Engineer: The target is the UPF0102 protein FRAAL5785 from Actinomycetes: MAMRAKDALGRFGEEVASRHLAAGGAAILDRNWRCREGELDLVLRDGADLVFCEVKTRSGTRFGSAAEAVVGRKAARIRRLAARWLAEHPHAPSSVRFDVVLVSRPPVGPVRVEHLRGAF

The starting nanobody, numbered sequentially along its chain, is: QVKLQESGGGLVQPGGSLRLSCASSVPISSLVQMGWYRQAPGKQRELVAGIDDGGTTFYADSVKGRFTISRDDAKNTVFLQMNSLTTEDTAVYYCNALLRSGGYSYLYWGQGTQVTVSS

Computed backbone of the complex, before any changes:
């Protein structure tokens, strides 16, 4: 079913992103943290930094543009969700970062990961 | 580094009003988001209100319609107007700010101001 296929691709991308970030030394604090206003894909600790990471997954290979960026209203929404997360975690670090991880699953060739640190 | 100083707390009767101020040591136009949190004794800290650099505001459900966050860039200050106060609003109120610099974001907290709603 189409909705289940999109869910599967998204879950694949989040798992790939999680493994990539953990291999780089990050500690995953939350996955798919939800509140009434929305969802944060990944929250992690990377050294001294608290990181809110948006994961974008796609099939195929396309050069990035607005579809890969987190801009404007989406960036503002993620920052609002981060504010709610921070309320529940009073000992969070003072250094905060907002990242994007792009996961590309082309029909031929290996899965690709691009980690945009401080993207927004 | 950003220094935040809250003021305007105090003792007020139920149904009353207070206006909190949070003065920033840097232009608030350089901060991507500012907000107010509160913590009552024995309770979890909660988000009260926030405002971003585009002027978009957001509120906890418990304060919607009663509290208003606003900013004055010329004064480098964010305000929280609190109306129709109840004893449930008694807490220490903390200002915070998020500064984006060099691809990183930095979170700063004020020291807090006490609000006590008591008959």
């Amino acid at each position: 079913m189409a909705m289940r296929a999109k869910d599967a691709l998204g879950r694949f991308g989040e798992e790939v992103a999680s493994r990539h970030l953990a291999a780089g030394g990050a500690a995953i604090l939350d996955r798919n943290w939800r509140c009434r206003e929305g969802e944060l894909d990944l929250v992690l600790r990377d050294g001294a930094d608290l990181v809110f990471c948006e994961v974008k997954t796609r099939s195929g290979t396309r050069f990035g543009s607005a579809a890969e960026a987190v801009v404007g209203r989406k960036a503002a929404r993620i920052r609002r969700l981060a504010a709610r997360w921070l309320a529940e975690h009073p000992h969070a670090p003072s250094s905060v970062r907002f990242d994007v991880v792009l996961v590309s699953r082309p029909p031929v060739g290996p899965v690709r990961v691009e980690h945009l640190r401080g993207a927004f | 580094q950003v220094k935040l100083q809250e003021s305007g707390g105090g003792l007020v009767q139920p149904g009353g009003s207070l206006r909190l101020s949070c003065a920033s040591s840097v232009p608030i136009s350089s901060l991507v988001q500012m907000g107010w949190y509160r913590q009552a004794p024995g309770k979890q800290r909660e988000l009260v209100a926030g405002i971003d650099d585009g002027g978009t505001t957001f509120y906890a459900d418990s304060v919607k319609g009663r509290f208003t966050i606003s900013r004055d860039d010329a004064k480098n200050t964010v305000f929280l107007q609190m109306n129709s106060l109840t004893t449930e609003d008694t807490a220490v109120y903390y200002c915070n700010a998020l500064l984006r610099s060099g691809g990183y974001s930095y979170l700063y907290w004020g020291q807090g101001t006490q609000v006590t709603v008591s008959s």

Analyst: Every structure and change in binding here is computed, not measured.

Engineer: In which direction does p.Tyr104Arg push binding?

Analyst: Sharply upward, by prediction. In the binder's CDR3 loop, Tyr104 lies against target Arg97. Arginine forms a salt bridge with target Asp49, which probably outweighs having the positive Arg97 nearby. This candidate becomes the parent sequence, the one that further swaps build on and are compared with.

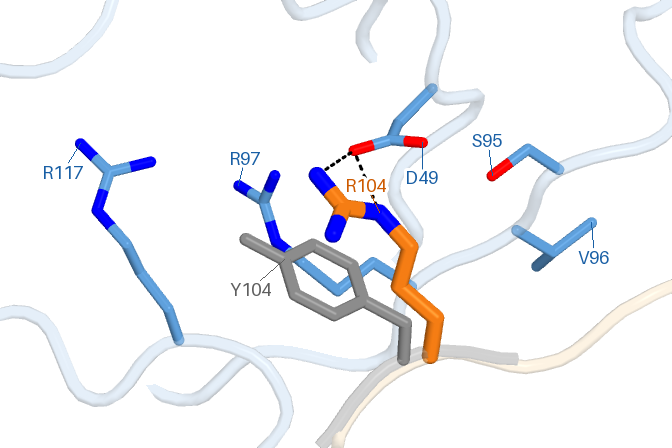
The p.Tyr104Arg swap near Asp49 and Arg97, with the old side chain gray, the new one orange and target residues blue. The close-ups each come from a single predicted structure, whose polar contacts are dashed; a bond that most other predictions lack is treated as absent in the text.

Engineer: Does p.Thr56Ile help or hurt?

Analyst: It is predicted to hurt. Threonine and isoleucine at this CDR2 position both just graze target Arg80, so the contacts do not explain the loss. Thr56 stays.

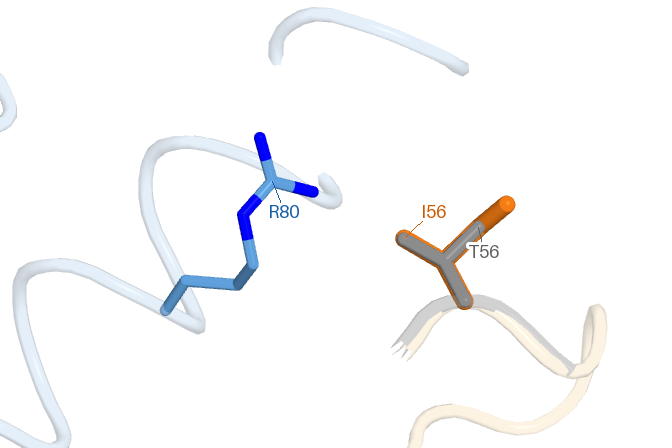
The p.Thr56Ile swap beside target Arg80.

Engineer: Predict the outcome of p.Phe58Ile + p.Arg104Tyr + p.Tyr106Ile on complex formation.

Analyst: Complex formation is predicted to be strongly disfavoured, and no reliable binding arrangement emerges. In the parent sequence, Phe58 rests on target Arg80 and Ala83, Arg104 pairs with Asp49, and Tyr106 lies on Ser95. Giving up the salt bridge probably contributes, but the blame cannot be divided. None of these swaps is kept.

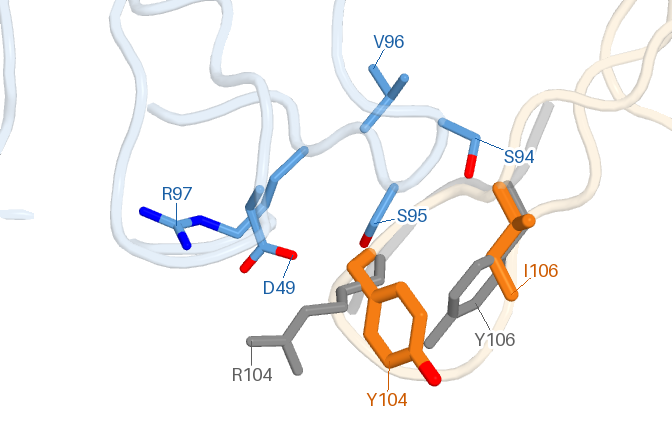
The p.Arg104Tyr and p.Tyr106Ile swaps near target Asp49, Ser95 and Arg97.

Engineer: Which way does p.Arg104Trp move binding?

Analyst: Steeply downward in the prediction. Tryptophan lies against target Asp49 and Arg97 but cannot form a salt bridge. With both tyrosine and tryptophan trailing arginine, the site appears to reward positive charge over aromatic surface. Arg104 stays.

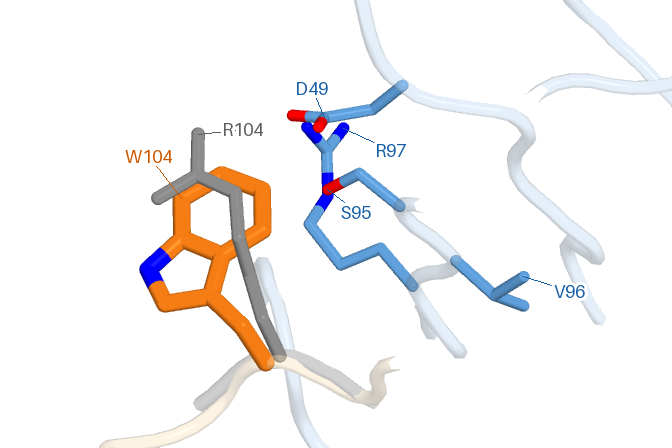
The p.Arg104Trp swap near target Asp49 and Arg97.

Engineer: Is p.Gly103Asn a help or a hindrance?

Analyst: A predicted help. Gly103, in CDR3, brushes target Arg97 and Gly118, and asparagine adds a light touch on Arg117. That is too little to explain the gain with confidence, but the candidate becomes the parent sequence.

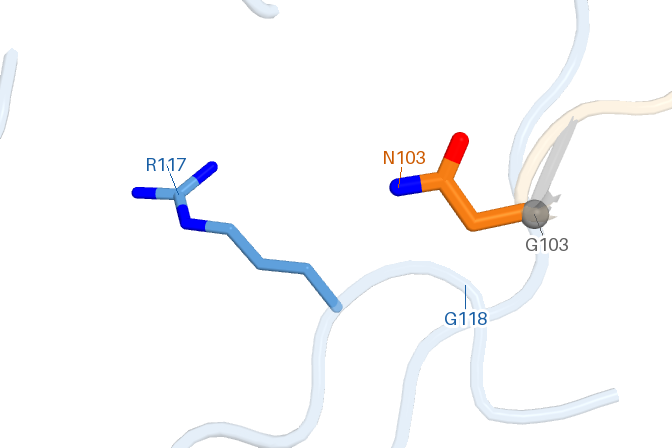
The p.Gly103Asn swap near target Arg117 and Gly118.

Engineer: What do you predict for complex formation with p.Arg100Tyr?

Analyst: It is expected to be strongly disfavoured. Arg100, in CDR3, hydrogen-bonds to the backbone of target Gly118 and Phe120 and leans on Phe120. Tyrosine instead bonds to the backbone of Arg79 and Ala83 and presses on Arg79 and Phe98. The binder shifts: its Gln33 moves from target Arg79 to Ala83 and Arg84, and its Tyr37 loses a bond to Ala83. That displacement may be the cost, and the swap is dropped.

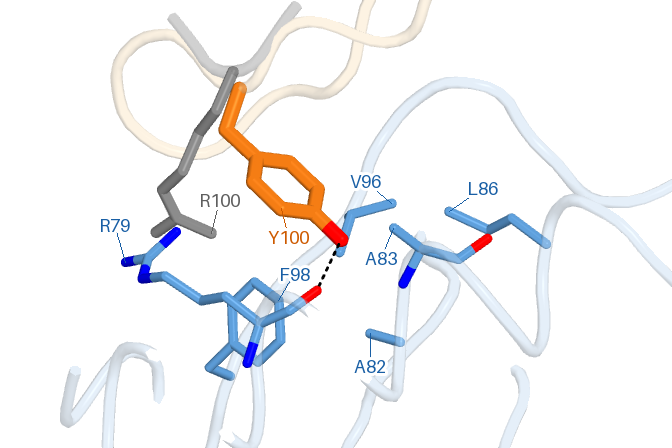
The p.Arg100Tyr swap near target Arg79, Ala83 and Phe98, with the old binder laid onto the new pose.

Engineer: Where does p.Ser105Tyr take binding?

Analyst: Predicted binding stays about level. Both residues pair backbone to backbone with Val96 in a target strand and contact Val96 and Phe98. Tyrosine also reaches Arg79 and Phe120, but binder Leu98 loses its hold on target Arg79 and Phe98, and binder Arg100 loses its bond to Gly118. Gains and losses seem to cancel, so Ser105 stays.

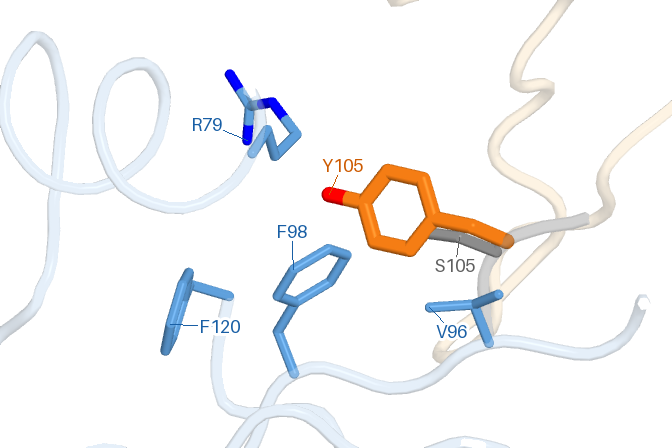
The p.Ser105Tyr swap among target Arg79, Val96, Phe98 and Phe120.

Engineer: Does p.Asn103Ser help or hurt?

Analyst: Neither, according to the prediction. Serine still skims target Arg97 and Gly118 but no longer reaches Arg117, which suggests that touch matters little. The parent sequence keeps Asn103.

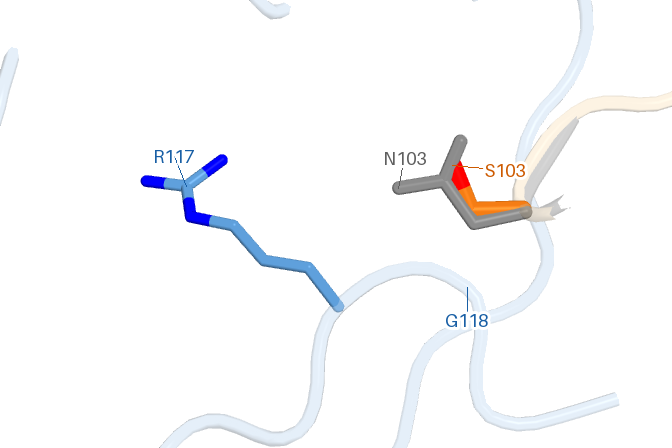
The p.Asn103Ser swap near target Arg117 and Gly118.

Engineer: Predict how p.Phe58Tyr + p.Leu98Trp + p.Asn103Gly affects complex formation.

Analyst: Complex formation is predicted to be favoured. Binder Leu98, in CDR3, contacts target Arg79 and Phe98. Tryptophan leaves Arg79 and spans Ala82, Ala83, Leu86, Val96 and Phe98, a hydrophobic patch between helix and strands that should suit a broad ring. Position 58 stays on target Arg80, and Gly103 gives up the touch on Arg117.

Elsewhere, binder Asp52 gains a salt bridge with Arg80, Thr56 settles against that same arginine, and Arg100 adds a bond to the Ala119 backbone. Framework residues Tyr37 and Arg45 lose contacts with the target helix. Tryptophan is a plausible contributor, but no swap is isolated. All three enter the parent sequence.

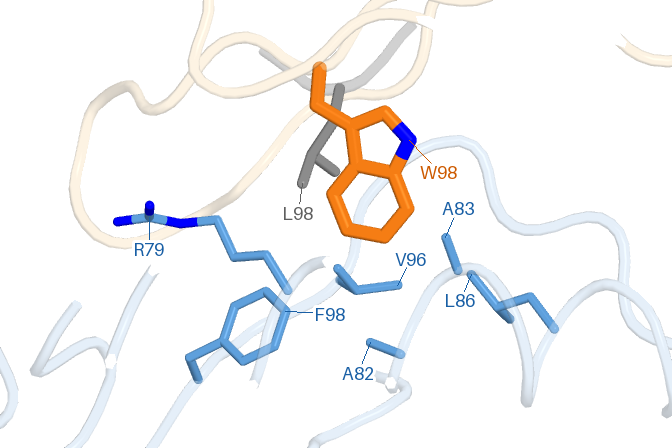
The p.Leu98Trp swap among target Ala82, Ala83, Leu86, Val96 and Phe98.

Engineer: In which direction does p.Tyr106Glu push binding?

Analyst: Far downward, as modelled. Tyr106, in CDR3, lies on target Ser95, and glutamate keeps that contact while adding a hydrogen bond. Binder Tyr37 and Gln44 gain target contacts, whereas Thr56 leaves Arg80 and Arg100 loses Ala119. The new bond apparently cannot make up for losing the ring or introducing a charge. Tyr106 stays.

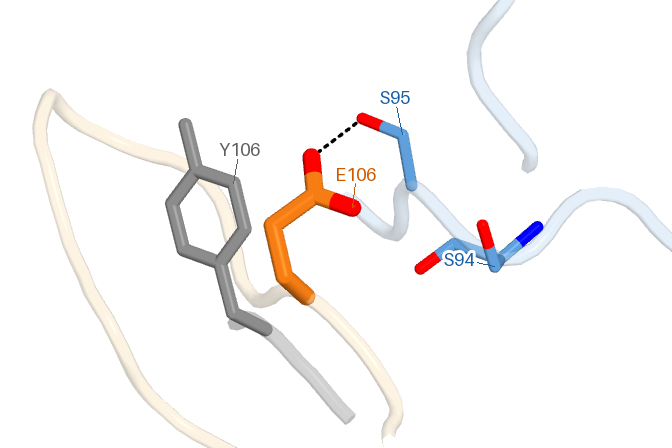
The p.Tyr106Glu swap beside target Ser94 and Ser95.

Engineer: Does p.Tyr59Val + p.Arg104Gln + p.Tyr106Thr help or hurt?

Analyst: It is predicted to hurt badly. Tyr59, in CDR2, has a backbone hydrogen bond to target Arg84, while valine makes no lasting contact. Gln104 trades the salt bridge for neutral hydrogen bonds to Asp49 and Ser95. Thr106 leaves Ser95 and only grazes Ser94. The result fits the single swaps at 104 and 106, though each share is unknown. The candidate is set aside.

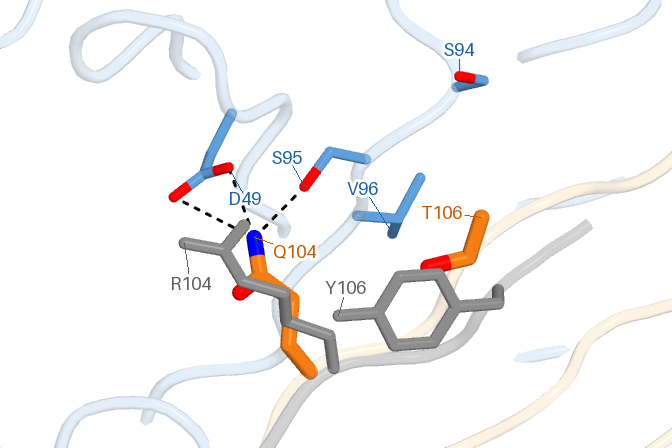
The p.Arg104Gln and p.Tyr106Thr swaps near target Asp49, Ser94 and Ser95.

Engineer: What is the outlook for complex formation with p.Arg100Thr?

Analyst: It is predicted to be essentially unaffected. Arginine bonds to the backbone of target Gly118, Ala119 and Phe120, whereas threonine only brushes Arg79 and Phe120. Relief from the like charge of target Arg79 may offset the lost bonds, or they may simply be worth little. Arg100 remains.

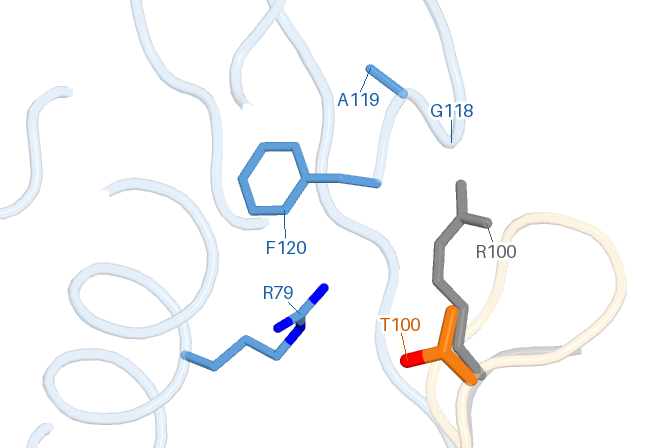
The p.Arg100Thr swap near target Arg79, Gly118, Ala119 and Phe120.

Engineer: Which way does p.Tyr58Gln send binding?

Analyst: Neither way, by prediction. Glutamine rests on target Arg80 as tyrosine does, and adds hydrogen bonds to the Arg80 backbone and to Arg84. Polar contacts seem able to stand in for the ring without improving on it. Tyr58 is retained.

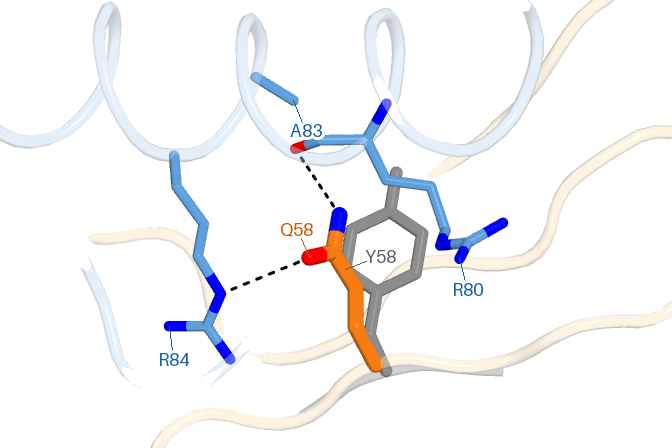
The p.Tyr58Gln swap near target Arg80, Ala83 and Arg84.

Engineer: Does p.Tyr58His + p.Tyr106Val + p.Leu107Val help or hurt?

Analyst: It hurts a great deal in the prediction. His58 stays on target Arg80, but Val106 loses Ser95 and scarcely reaches Ser94. Val107 keeps leucine's backbone pairing with Ser94 but not its side-chain contact with Val96. Binder Asp52, Thr56 and Tyr59 also lose their contacts with Arg80 and Arg84, despite some gains elsewhere. Removing Tyr106 is a suspect, since it was costly as a single swap, but this candidate cannot prove it. The parent sequence stands.

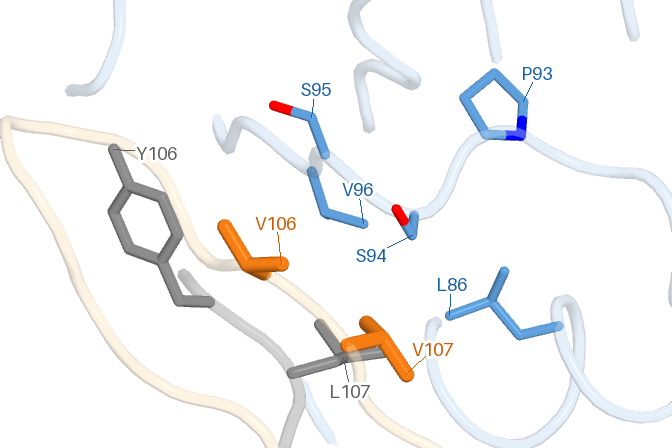
The p.Leu107Val and p.Tyr106Val swaps near target Ser94, Ser95 and Val96.

Engineer: Predict the effect of p.Asp53Gly + p.Tyr58Phe + p.Leu107Ile on complex formation.

Analyst: It is expected to be about unchanged. Asp53, in CDR2, only skims target Ala76 and Arg79, so glycine forfeits little contact. Phe58 covers Arg80 and Ala83, and binder Gln33 gains a bond to the Arg80 backbone. Ile107 keeps the Ser94 pairing but loses Val96, which hints that this side-chain contact is dispensable, unless the other swaps compensate. None is carried forward.

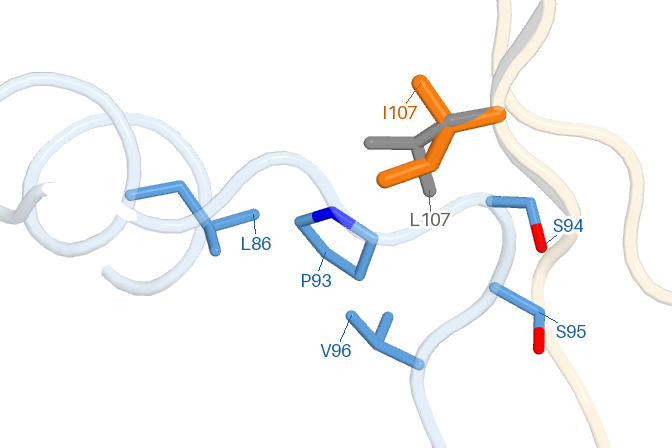
The p.Leu107Ile swap near target Leu86, Ser94 and Val96.

Engineer: In which direction does p.Arg100Glu push binding?

Analyst: Nowhere; predicted binding stays put. Glutamate gives up the bonds to target Gly118, Ala119 and Phe120, escapes the like-charge encounter with Arg79, and finds no stable partner. Since threonine is tolerated too, the trouble with tyrosine more likely came from the shifted binder than from losing arginine. Arg100 stays.

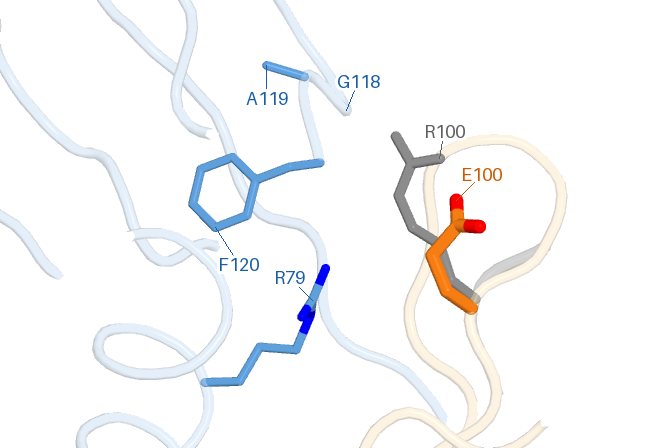
The p.Arg100Glu swap near target Arg79, Gly118, Ala119 and Phe120.

Engineer: Is p.Gly103Thr a help or a hindrance?

Analyst: Neither, as computed. Threonine adds a faint contact with target Arg117 to glycine's with Arg97 and Gly118. Binder Arg104 moves away from Arg97 and onto Ser95, while Arg100 loses its bond to Phe120. Reaching Arg117 again appears to count for little, and Gly103 stays.

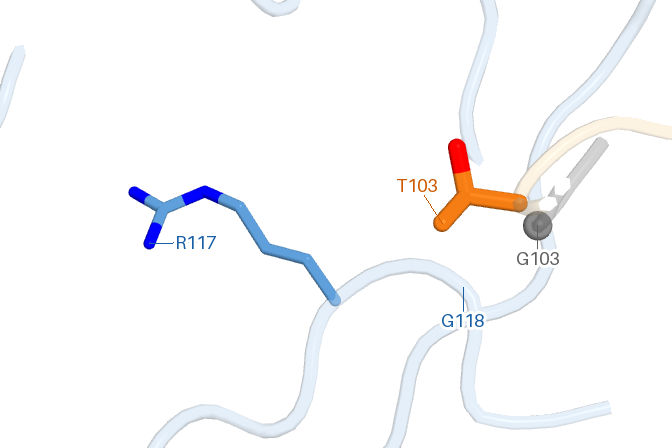
The p.Gly103Thr swap near target Arg117 and Gly118.

Engineer: Which design comes out best overall?

Analyst: The one carrying p.Phe58Tyr + p.Leu98Trp + p.Tyr104Arg. It is predicted to bind far better than the start, with a confidently modelled interface: QVKLQESGGGLVQPGGSLRLSCASSVPISSLVQMGWYRQAPGKQRELVAGIDDGGTTYYADSVKGRFTISRDDAKNTVFLQMNSLTTEDTAVYYCNAWLRSGGRSYLYWGQGTQVTVSS

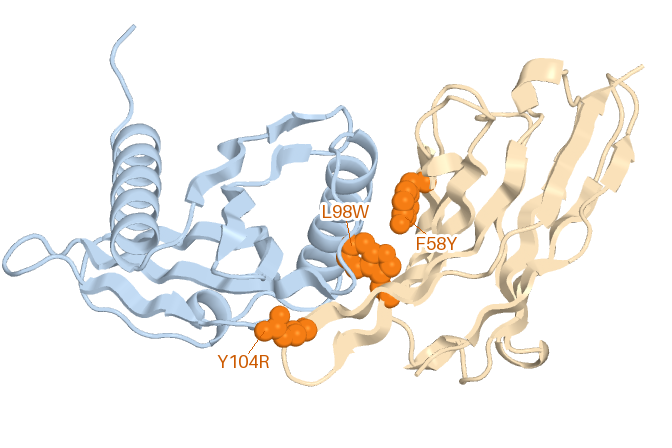
The final complex, with the target pale blue, the binder pale orange and side chains that differ from the start as orange spheres.

Engineer: What does this target want from a binder?

Analyst: The predictions most clearly favour arginine at binder position 104, paired with target Asp49, and tyrosine at 106, lying on Ser95. On either side of Tyr106, binder residues 105 and 107 pair through their backbones with target Val96 and Ser94. Tryptophan at 98 suits the hydrophobic patch around target Leu86, Val96 and Phe98, though its benefit is seen only in combination.

Along the target helix, the favoured design holds Arg79 with binder Val32 and Gln33, Arg80 with Asp52, Thr56 and Tyr58, and Arg84 with the Tyr59 backbone. Position 58 accepts a ring or glutamine, 100 accepts arginine, threonine or glutamate, and 103 accepts glycine or small polar residues, with asparagine ahead of glycine in an earlier parent sequence.

The predictions argue against aromatic residues at 104, replacing Tyr106, tyrosine at 100 and isoleucine at 56. They also give no automatic reward for extra contacts, which can come at the expense of those a neighbour already makes.